# Reshaping a nanobody against a gp18 domain protein

A tyrosine in a loop of the target sits at the heart of this binding site, touched by all three of the nanobody's binding loops, or CDRs. The target is the cyanophage baseplate Pam3 plug gp18 domain-containing protein from Yersinia, possibly just one domain of it. All structures and binding effects here are computed rather than measured, and may be mistaken.

Target sequence: MTQLINLESTPNQSLTIRLENSRYEIVLNTLNDDLLSISIFRNGLSLIKGVRVMPYTLLLPKHLQLNDGNFYFDTPDDEYPHYERFIDNHRFYYIPATEV

Starting nanobody (VHH, 125 residues): QVQLQESGGGLVQAGGSLRLSCAASGHGFIALKTGWFRQAPGKEREFVGAISWPSGSTSYADSVKDRFTISRDNAKNTVYLEMNNLKPEDTAVYYCAALDPYSGSGPPEERYGYWGQGTQVTVSS

Folding the sequences together gives this model.
Amino acid sequence: MTQLINLESTPNQSLTIRLENSRYEIVLNTLNDDLLSISIFRNGLSLIKGVRVMPYTLLLPKHLQLNDGNFYFDTPDDEYPHYERFIDNHRFYYIPATEV
Amino acid sequence: QVQLQESGGGLVQAGGSLRLSCAASGHGFIALKTGWFRQAPGKEREFVGAISWPSGSTSYADSVKDRFTISRDNAKNTVYLEMNNLKPEDTAVYYCAALDPYSGSGPPEERYGYWGQGTQVTVSS
Repeated sequence: MTQLINLESTPNQSLTIRLENSRYEIVLNTLNDDLLSISIFRNGLSLIKGVRVMPYTLLLPKHLQLNDGNFYFDTPDDEYPHYERFIDNHRFYYIPATEV
Repeated sequence: QVQLQESGGGLVQAGGSLRLSCAASGHGFIALKTGWFRQAPGKEREFVGAISWPSGSTSYADSVKDRFTISRDNAKNTVYLEMNNLKPEDTAVYYCAALDPYSGSGPPEERYGYWGQGTQVTVSS
């Protein structure tokens, strides 16, 4: 089932979370002009680094997703994700492998 | 492959109501966001509204705000457009579309990669 990942309302943060059979490290950084970038590691392997985040976009490209799940941000009105809204309605989701 | 199919169009008198359905089918389909668009004869296709998954957050074009409502039935994998207080200027072919979750940047309309065939709505005065 698609799972909401709780984020802090801070401009820079990292978290480690087990999702299905993998341990993920997720690093979020706010760039100049408040754009969000993300890095995602799976079981210690860097999958993406410093990728600018768009709403409603699966963050792992197909060739790095393979048989695993994926991630995306859900925001109202196609707003770019912003840290001040993480406790509100800028939501970060994990989609399990069986749903993606 | 992904398929979207609209239904529920027809002829209705001004002031009336109509509910359109958009059923999605296909393996590997992820409907992170589903939108409704419409195109009147001789005009460009225009955005009507959209709904996101799983939050159900909605947005609407100003011309239909407060008259149209978008909803979703996850069990049926179906999105609805409830149209109330219809006006002759609402006459158009209505399309549902799903956003391509692997598409990059660009205007929101260019990110919709999956489209239905459309259903005609005609509002008589």

Numbering runs sequentially along each chain, not by an antibody scheme. That tyrosine is target Y56, initially surrounded by binder L32, K33, S52 and L99. Each step makes replacements in the best binder so far, called the parent, and is judged against it.

## Step 1

Once R to M at position 111 is introduced, the nanobody is predicted to become a weaker binder. In CDR3, R111 hydrogen-bonds to target T57 and to the backbone of target P55 and Y56. Methionine's side chain cannot donate such bonds and finds no lasting contact, which probably explains the loss. The starting design remains the parent.

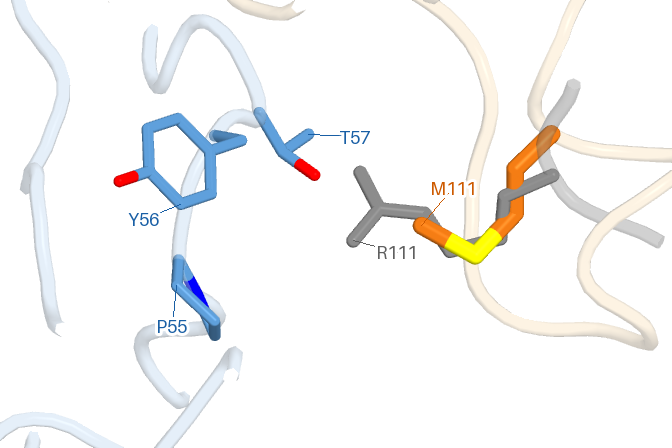
R to M at position 111 beside target P55, Y56 and T57, with the old side chain gray, the new one orange and target residues blue. Throughout, dashed lines are the polar contacts of just the one model drawn; the text goes by what most predictions agree on, which may be fewer bonds.

## Step 2

Combining K to Y at position 33, P to V at position 54 and P to L at position 101 is a predicted loss for binding. In CDR1, Y33 still rests against target Y56 but lacks the lysine's salt bridge to target D78. V54 in CDR2 keeps contact with target Y93, while L101 in CDR3 keeps the packing and backbone hydrogen bond with target L58 and also reaches target Y56.

Contacts shift elsewhere too, notably binder L32 leaving target Y56 and L58. That or the missing salt bridge could be responsible. None of these replacements is kept.

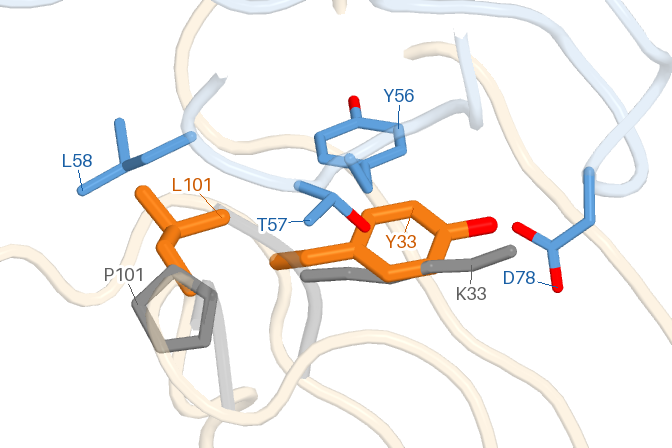
P to L at position 101 and K to Y at position 33, with target Y56, L58 and D78.

## Step 3

For L to V at position 32 with S to D at position 52, predicted binding is much lower. The variant cannot be placed reliably on the target, so only the parent's contacts offer clues. Binder L32 in CDR1 nestles among target Y56, L58 and Y72, which a shorter valine may struggle to reach. Binder S52 in CDR2 hydrogen-bonds to target D74, where aspartate would bring negative charges together. The parent stays.

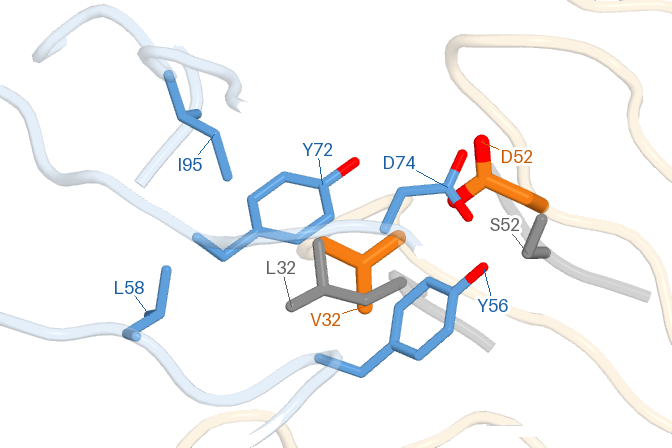
S to D at position 52 and L to V at position 32, with target Y56, L58, Y72 and D74.

## Step 4

The binder carrying K to H at position 33, W to F at position 53 and P to Y at position 101 falls far short of the parent in predicted binding. Again, no dependable complex emerges. Histidine, short and mostly uncharged, is unlikely to preserve the salt bridge to target D78. Phenylalanine shrinks the ring that meets target T2, and tyrosine adds bulk beside target L58. Their separate effects are unknown, and all are dropped.

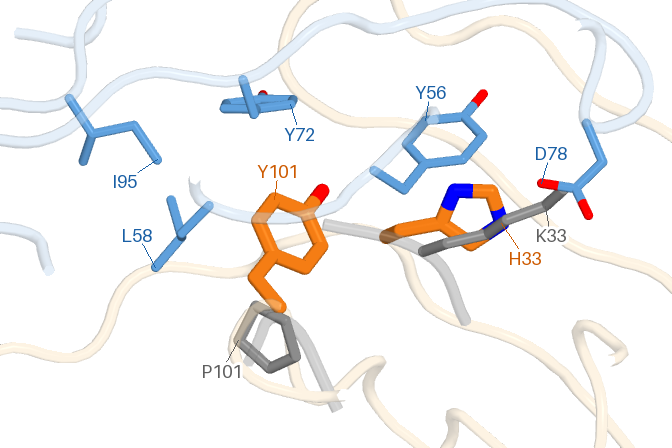
P to Y at position 101 and K to H at position 33, with target Y56, L58 and D78.

## Step 5

The binder is altered by W to R at position 53, and its modelled grip stays about as it was. This CDR2 residue trades packing against target T2 for a salt bridge with target E99, keeping its backbone hydrogen bond to target Y72. Binder P108 also gains contact with target D78. The exchanges appear to balance, and W53 stays.

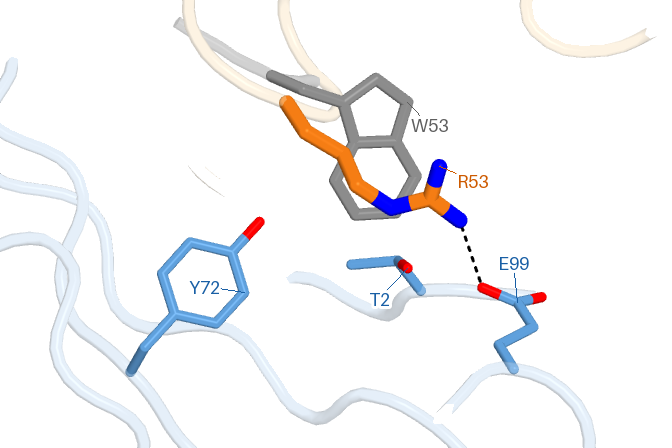
W to R at position 53, with target T2, Y72 and E99.

## Step 6

Basically, P to A at position 54 pushes predicted binding upward. Alanine lies against target Y93, as proline does. The differences are next door, where binder S55 gains contact with target R91 and binder W53 loses its backbone hydrogen bond to target Y72.

Proline restricts the backbone, so removing it may let CDR2 settle more comfortably. Valine also removes it in step 2, but the accompanying replacements could hide any benefit. The A54 variant becomes the parent.

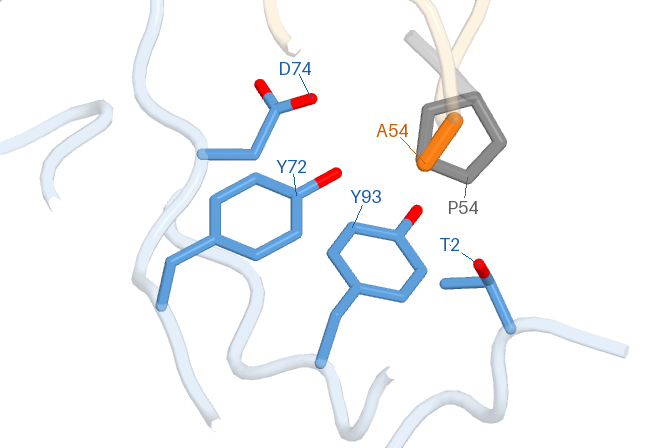
P to A at position 54, with target Y72, D74 and Y93.

## Step 7

Once L to V at position 99 and G to Y at position 104 are introduced, the nanobody is predicted to bind more tightly. Both lie in CDR3. Valine gives up most of the leucine's contact with target Y56. Where glycine only grazes target M54 and T57, tyrosine lies against T57 and hydrogen-bonds to the backbone of target L58. Binder I30 also gains contact with target L58, and binder R111 with target M54.

Tyrosine offers both a broad surface and a polar tip, making it the likelier contributor, though neither replacement is tested alone. Both are carried forward.

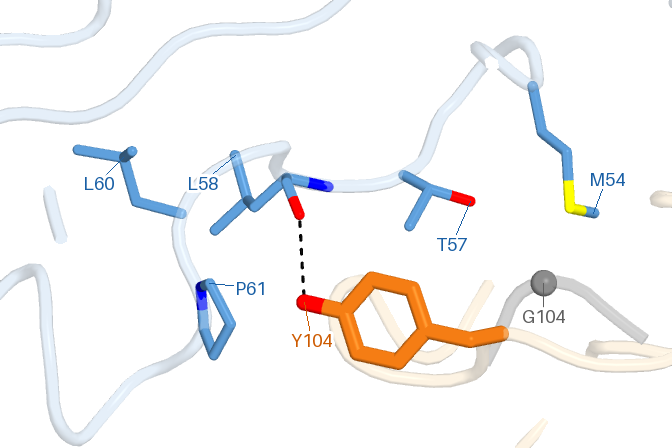
G to Y at position 104, with target M54, T57, L58 and P61.

## Step 8

Pairing S to N at position 55 with P to E at position 101 is a loss for computed binding. In CDR2, asparagine hydrogen-bonds to target Y93, abandoning the serine's bond to target D74 and contact with target R91. Binder E101 preserves the contacts with target L58, but puts a charge beside that nonpolar side chain. Binder I30, S52 and R111 also lose some packing. Either replacement could be costly, and the parent is retained.

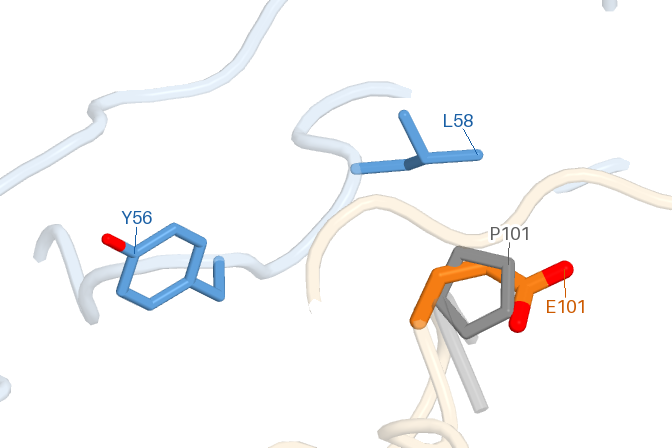
P to E at position 101, with target Y56 and L58.

## Step 9

For K to A at position 33, Y to S at position 102 and Y to V at position 104, expected binding is far lower. No trustworthy bound arrangement is found. In the parent, K33 pairs with target D78, Y102 in CDR3 covers target L58 and K62 while hydrogen-bonding to target Q65, and Y104 covers target T57. Shortening them together plausibly strips away too much interface. The parent stays.

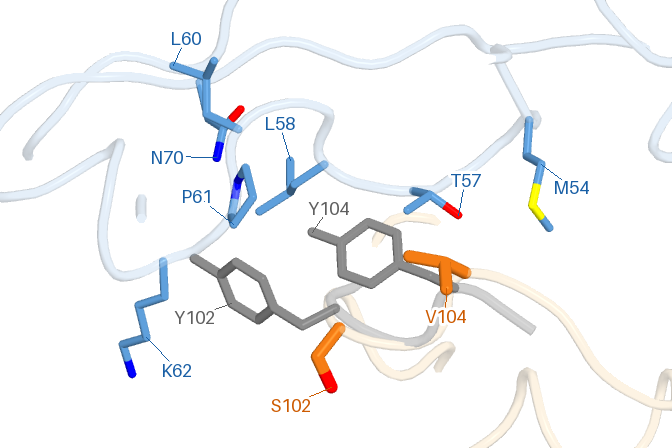
Y to V at position 104 and Y to S at position 102, overlaid on the parent's pose near target T57, L58 and K62.

## Step 10

The binder carrying A to V at position 31 roughly matches the parent in predicted binding. Neither side chain at this CDR1 position makes a persistent target contact, which fits the result. Binder I30 shifts from target L58 to target I95, and binder S103 loses its backbone hydrogen bond to target T57, without evident net cost. A31 is kept.

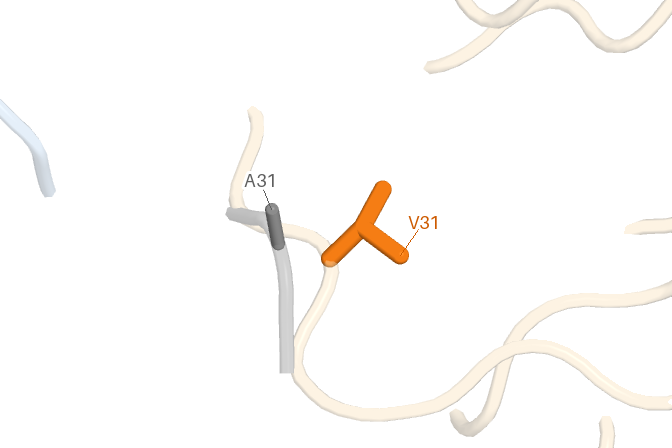
A to V at position 31, with no target residue near enough to draw.

## Step 11

The binder is altered by F to G at position 29, S to A at position 52 and A to E at position 54. Its predicted grip is essentially unchanged. F29 in CDR1 only brushes target E99, so glycine has little contact to lose. Binder A52 stays against target Y56 without the hydrogen bond to target D74, while the longer E54 reaches target T2 as well as Y93.

Binder I30, S103 and R111 shed contacts, so gains and losses may cancel. The set is not adopted.

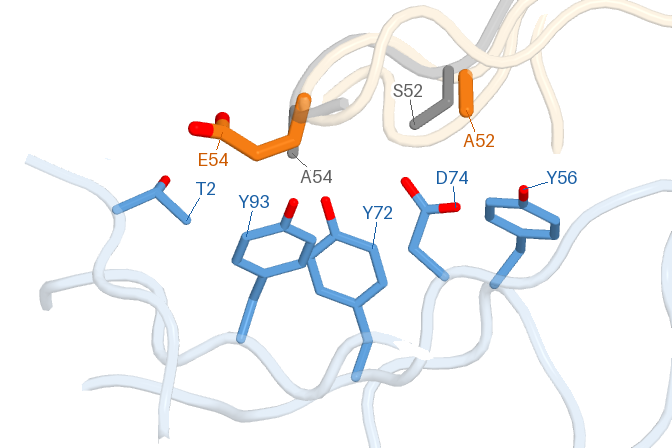
A to E at position 54 and S to A at position 52, with target T2, Y56, D74 and Y93.

## Step 12

Together, I to Y at position 30 and S to V at position 55 push predicted binding sharply downward. In CDR1, isoleucine touches the nonpolar target L58 and V100, whereas the larger tyrosine meets target I95 and E99 instead. Binder V55 leans on target Y93 rather than R91 and has no hydroxyl for target D74. The backbone bond from binder S103 to target T57 also disappears.

As in step 8, losing S55 accompanies a decline, but neither step isolates it. The parent stays.

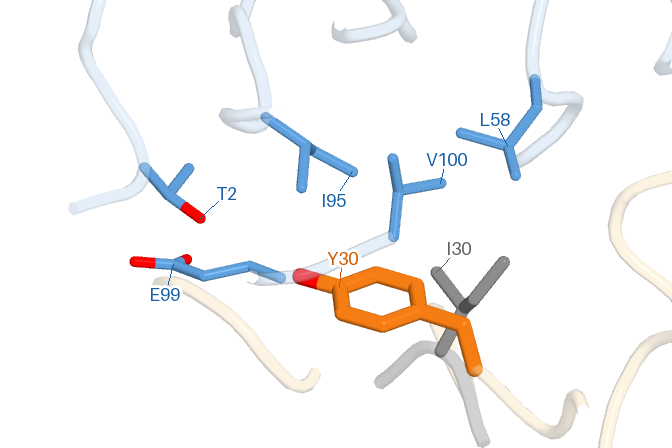
I to Y at position 30, with target L58, I95, E99 and V100.

## Step 13

Once S to A at position 52 is introduced alone, the nanobody is predicted to be neither a tighter nor a weaker binder. Contact with target Y56 survives, and the hydrogen bond to target D74 goes. That bond apparently adds little, perhaps because water serves these polar groups about as well. The parent is unchanged.

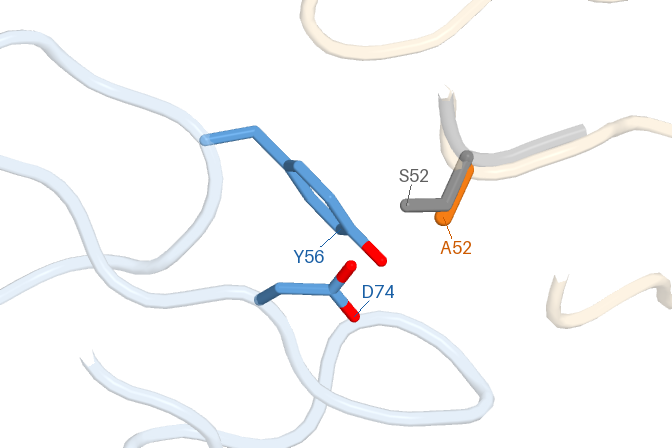
S to A at position 52, with target Y56 and D74.

## Step 14

Combining S to A at position 52, A to E at position 54 and S to D at position 103 is a predicted gain for binding. Binder A52 again rests on target Y56, and E54 spans target T2 and Y93. In CDR3, D103 only skims target T57, losing the serine's backbone hydrogen bond. Binder Y104 gains contact with target P61, and binder P108 with target Y56, while binder R111 releases target M54 and the backbone of P55.

Comparison with step 11 suggests that D103 helps, perhaps by repositioning CDR3. However, that step also changes position 29, so the credit is uncertain. All three replacements enter the parent.

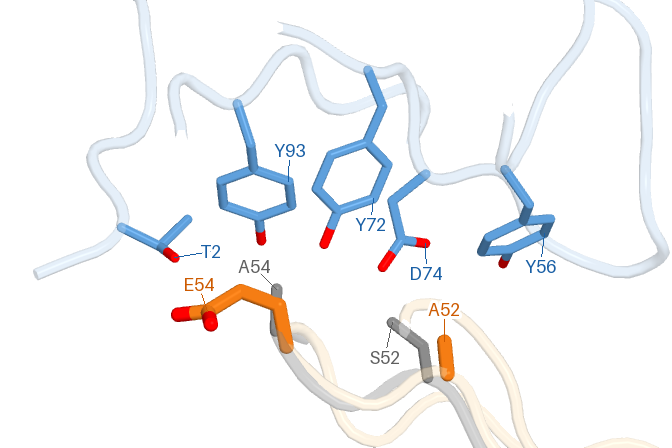
A to E at position 54 and S to A at position 52, near target T2, Y56, D74 and Y93.

## Step 15

For D to S at position 103 with Y to G at position 104, computed binding is lower. Either residue at 103 makes only glancing contact with target T57. Glycine, however, forfeits the tyrosine's packing against target T57 and P61 and its bond to the backbone of target L58. Binder P108 also leaves target P55 and Y56.

Binder R111 regains its bond to target P55, and binder E109 no longer sits near the like-charged target D78, but the lost packing seems to matter more. D103 and Y104 stay.

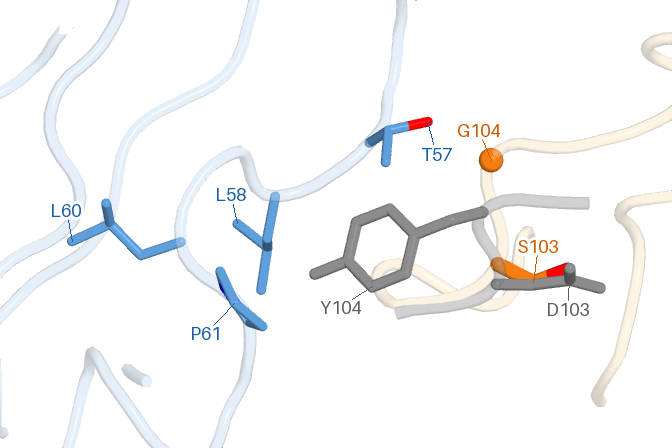
Y to G at position 104 and D to S at position 103, with target T57, L58 and P61.

## Step 16

The binder carrying L to N at position 32 and P to E at position 101 greatly underperforms the parent in predicted binding. Its placement on the target is unresolved. Both original side chains touch target L58, so the replacements would put polar groups against a hydrophobic patch. E101 still permits a defined complex in step 8, whereas both variants lacking L32 have none. This points toward L32 without proving it responsible. Neither replacement is kept.

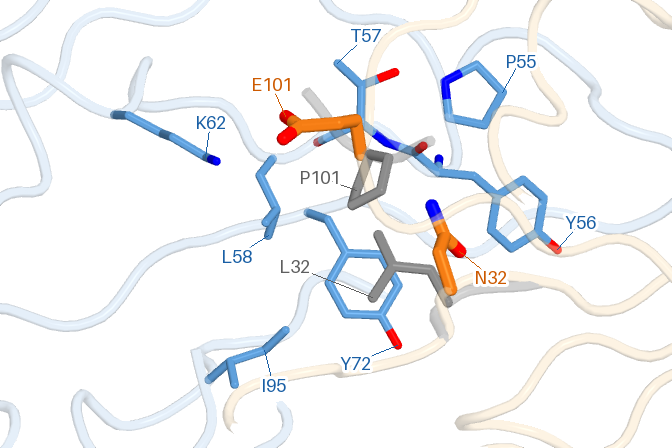
L to N at position 32 and P to E at position 101, overlaid on the parent's pose near target Y56, L58 and Y72.

## Step 17

The binder is altered by K to R at position 33, S to R at position 55 and Y to Q at position 102. Its modelled grip is thereby loosened. Binder R33 keeps the lysine's contacts and adds a hydrogen bond to the backbone of target P76. Binder R55 forms a salt bridge with target D74, bonds to the backbone of target D74 and N89, and touches target P76 and R91, though R91 shares its positive charge.

Meanwhile, binder Q102 scarcely reaches target L58 and K62 and lacks the bond to target Q65, and binder Y104 leaves target P61. Lost aromatic packing and charge repulsion may outweigh the new polar contacts. The parent stays.

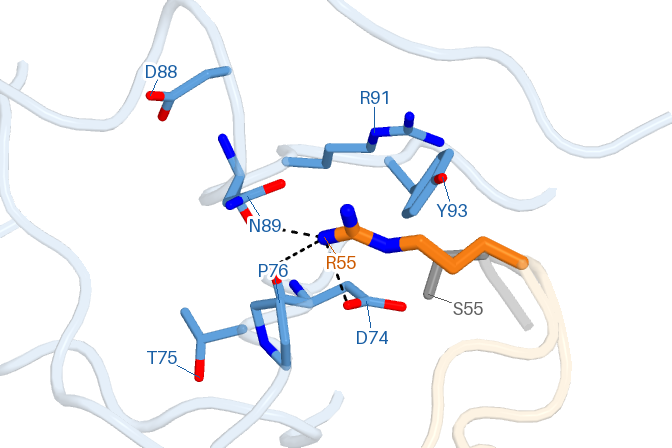
S to R at position 55, with target D74, P76, N89 and R91.

## The resulting design

The best design is the one from step 14, with a confidently modelled interface and far better predicted binding than the start. It carries S to A at position 52, P to E at position 54, L to V at position 99, S to D at position 103 and G to Y at position 104.

Final sequence: QVQLQESGGGLVQAGGSLRLSCAASGHGFIALKTGWFRQAPGKEREFVGAIAWESGSTSYADSVKDRFTISRDNAKNTVYLEMNNLKPEDTAVYYCAAVDPYDYSGPPEERYGYWGQGTQVTVSS

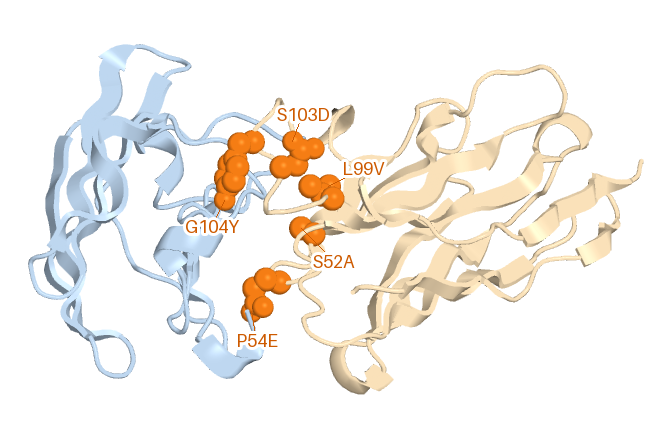
The whole final complex, with the target pale blue, the binder pale orange and side chains that differ from the start as orange spheres.

## What this target wants from a binder

The predictions favor nonpolar cover over target Y56, L58 and Y72, supplied by binder I30, L32 and P101. They also favor tyrosines at binder positions 102 and 104, which combine packing with hydrogen bonds along the target stretch from T57 to Q65. Around this core, the favored polar pairs are binder K33 with target D78, a small S55 with target D74, and R111 with target T57 and the Y56 backbone. Of these positions only 111 is tested alone, so the others are inferences from grouped replacements.

In CDR2, a small neutral residue suits position 52, and either tryptophan or arginine serves at 53. Alanine is preferred to proline at 54, and glutamate there does well alongside A52 and D103.

The predictions disfavor designs that shorten L32, put charge against target L58, add bulk at position 30, trim the CDR3 tyrosines or remove the hydrogen-bond donors at 111. New like charges beside target D74 or R91 also appear only in poorer designs, although the best design tolerates binder E109 near target D78.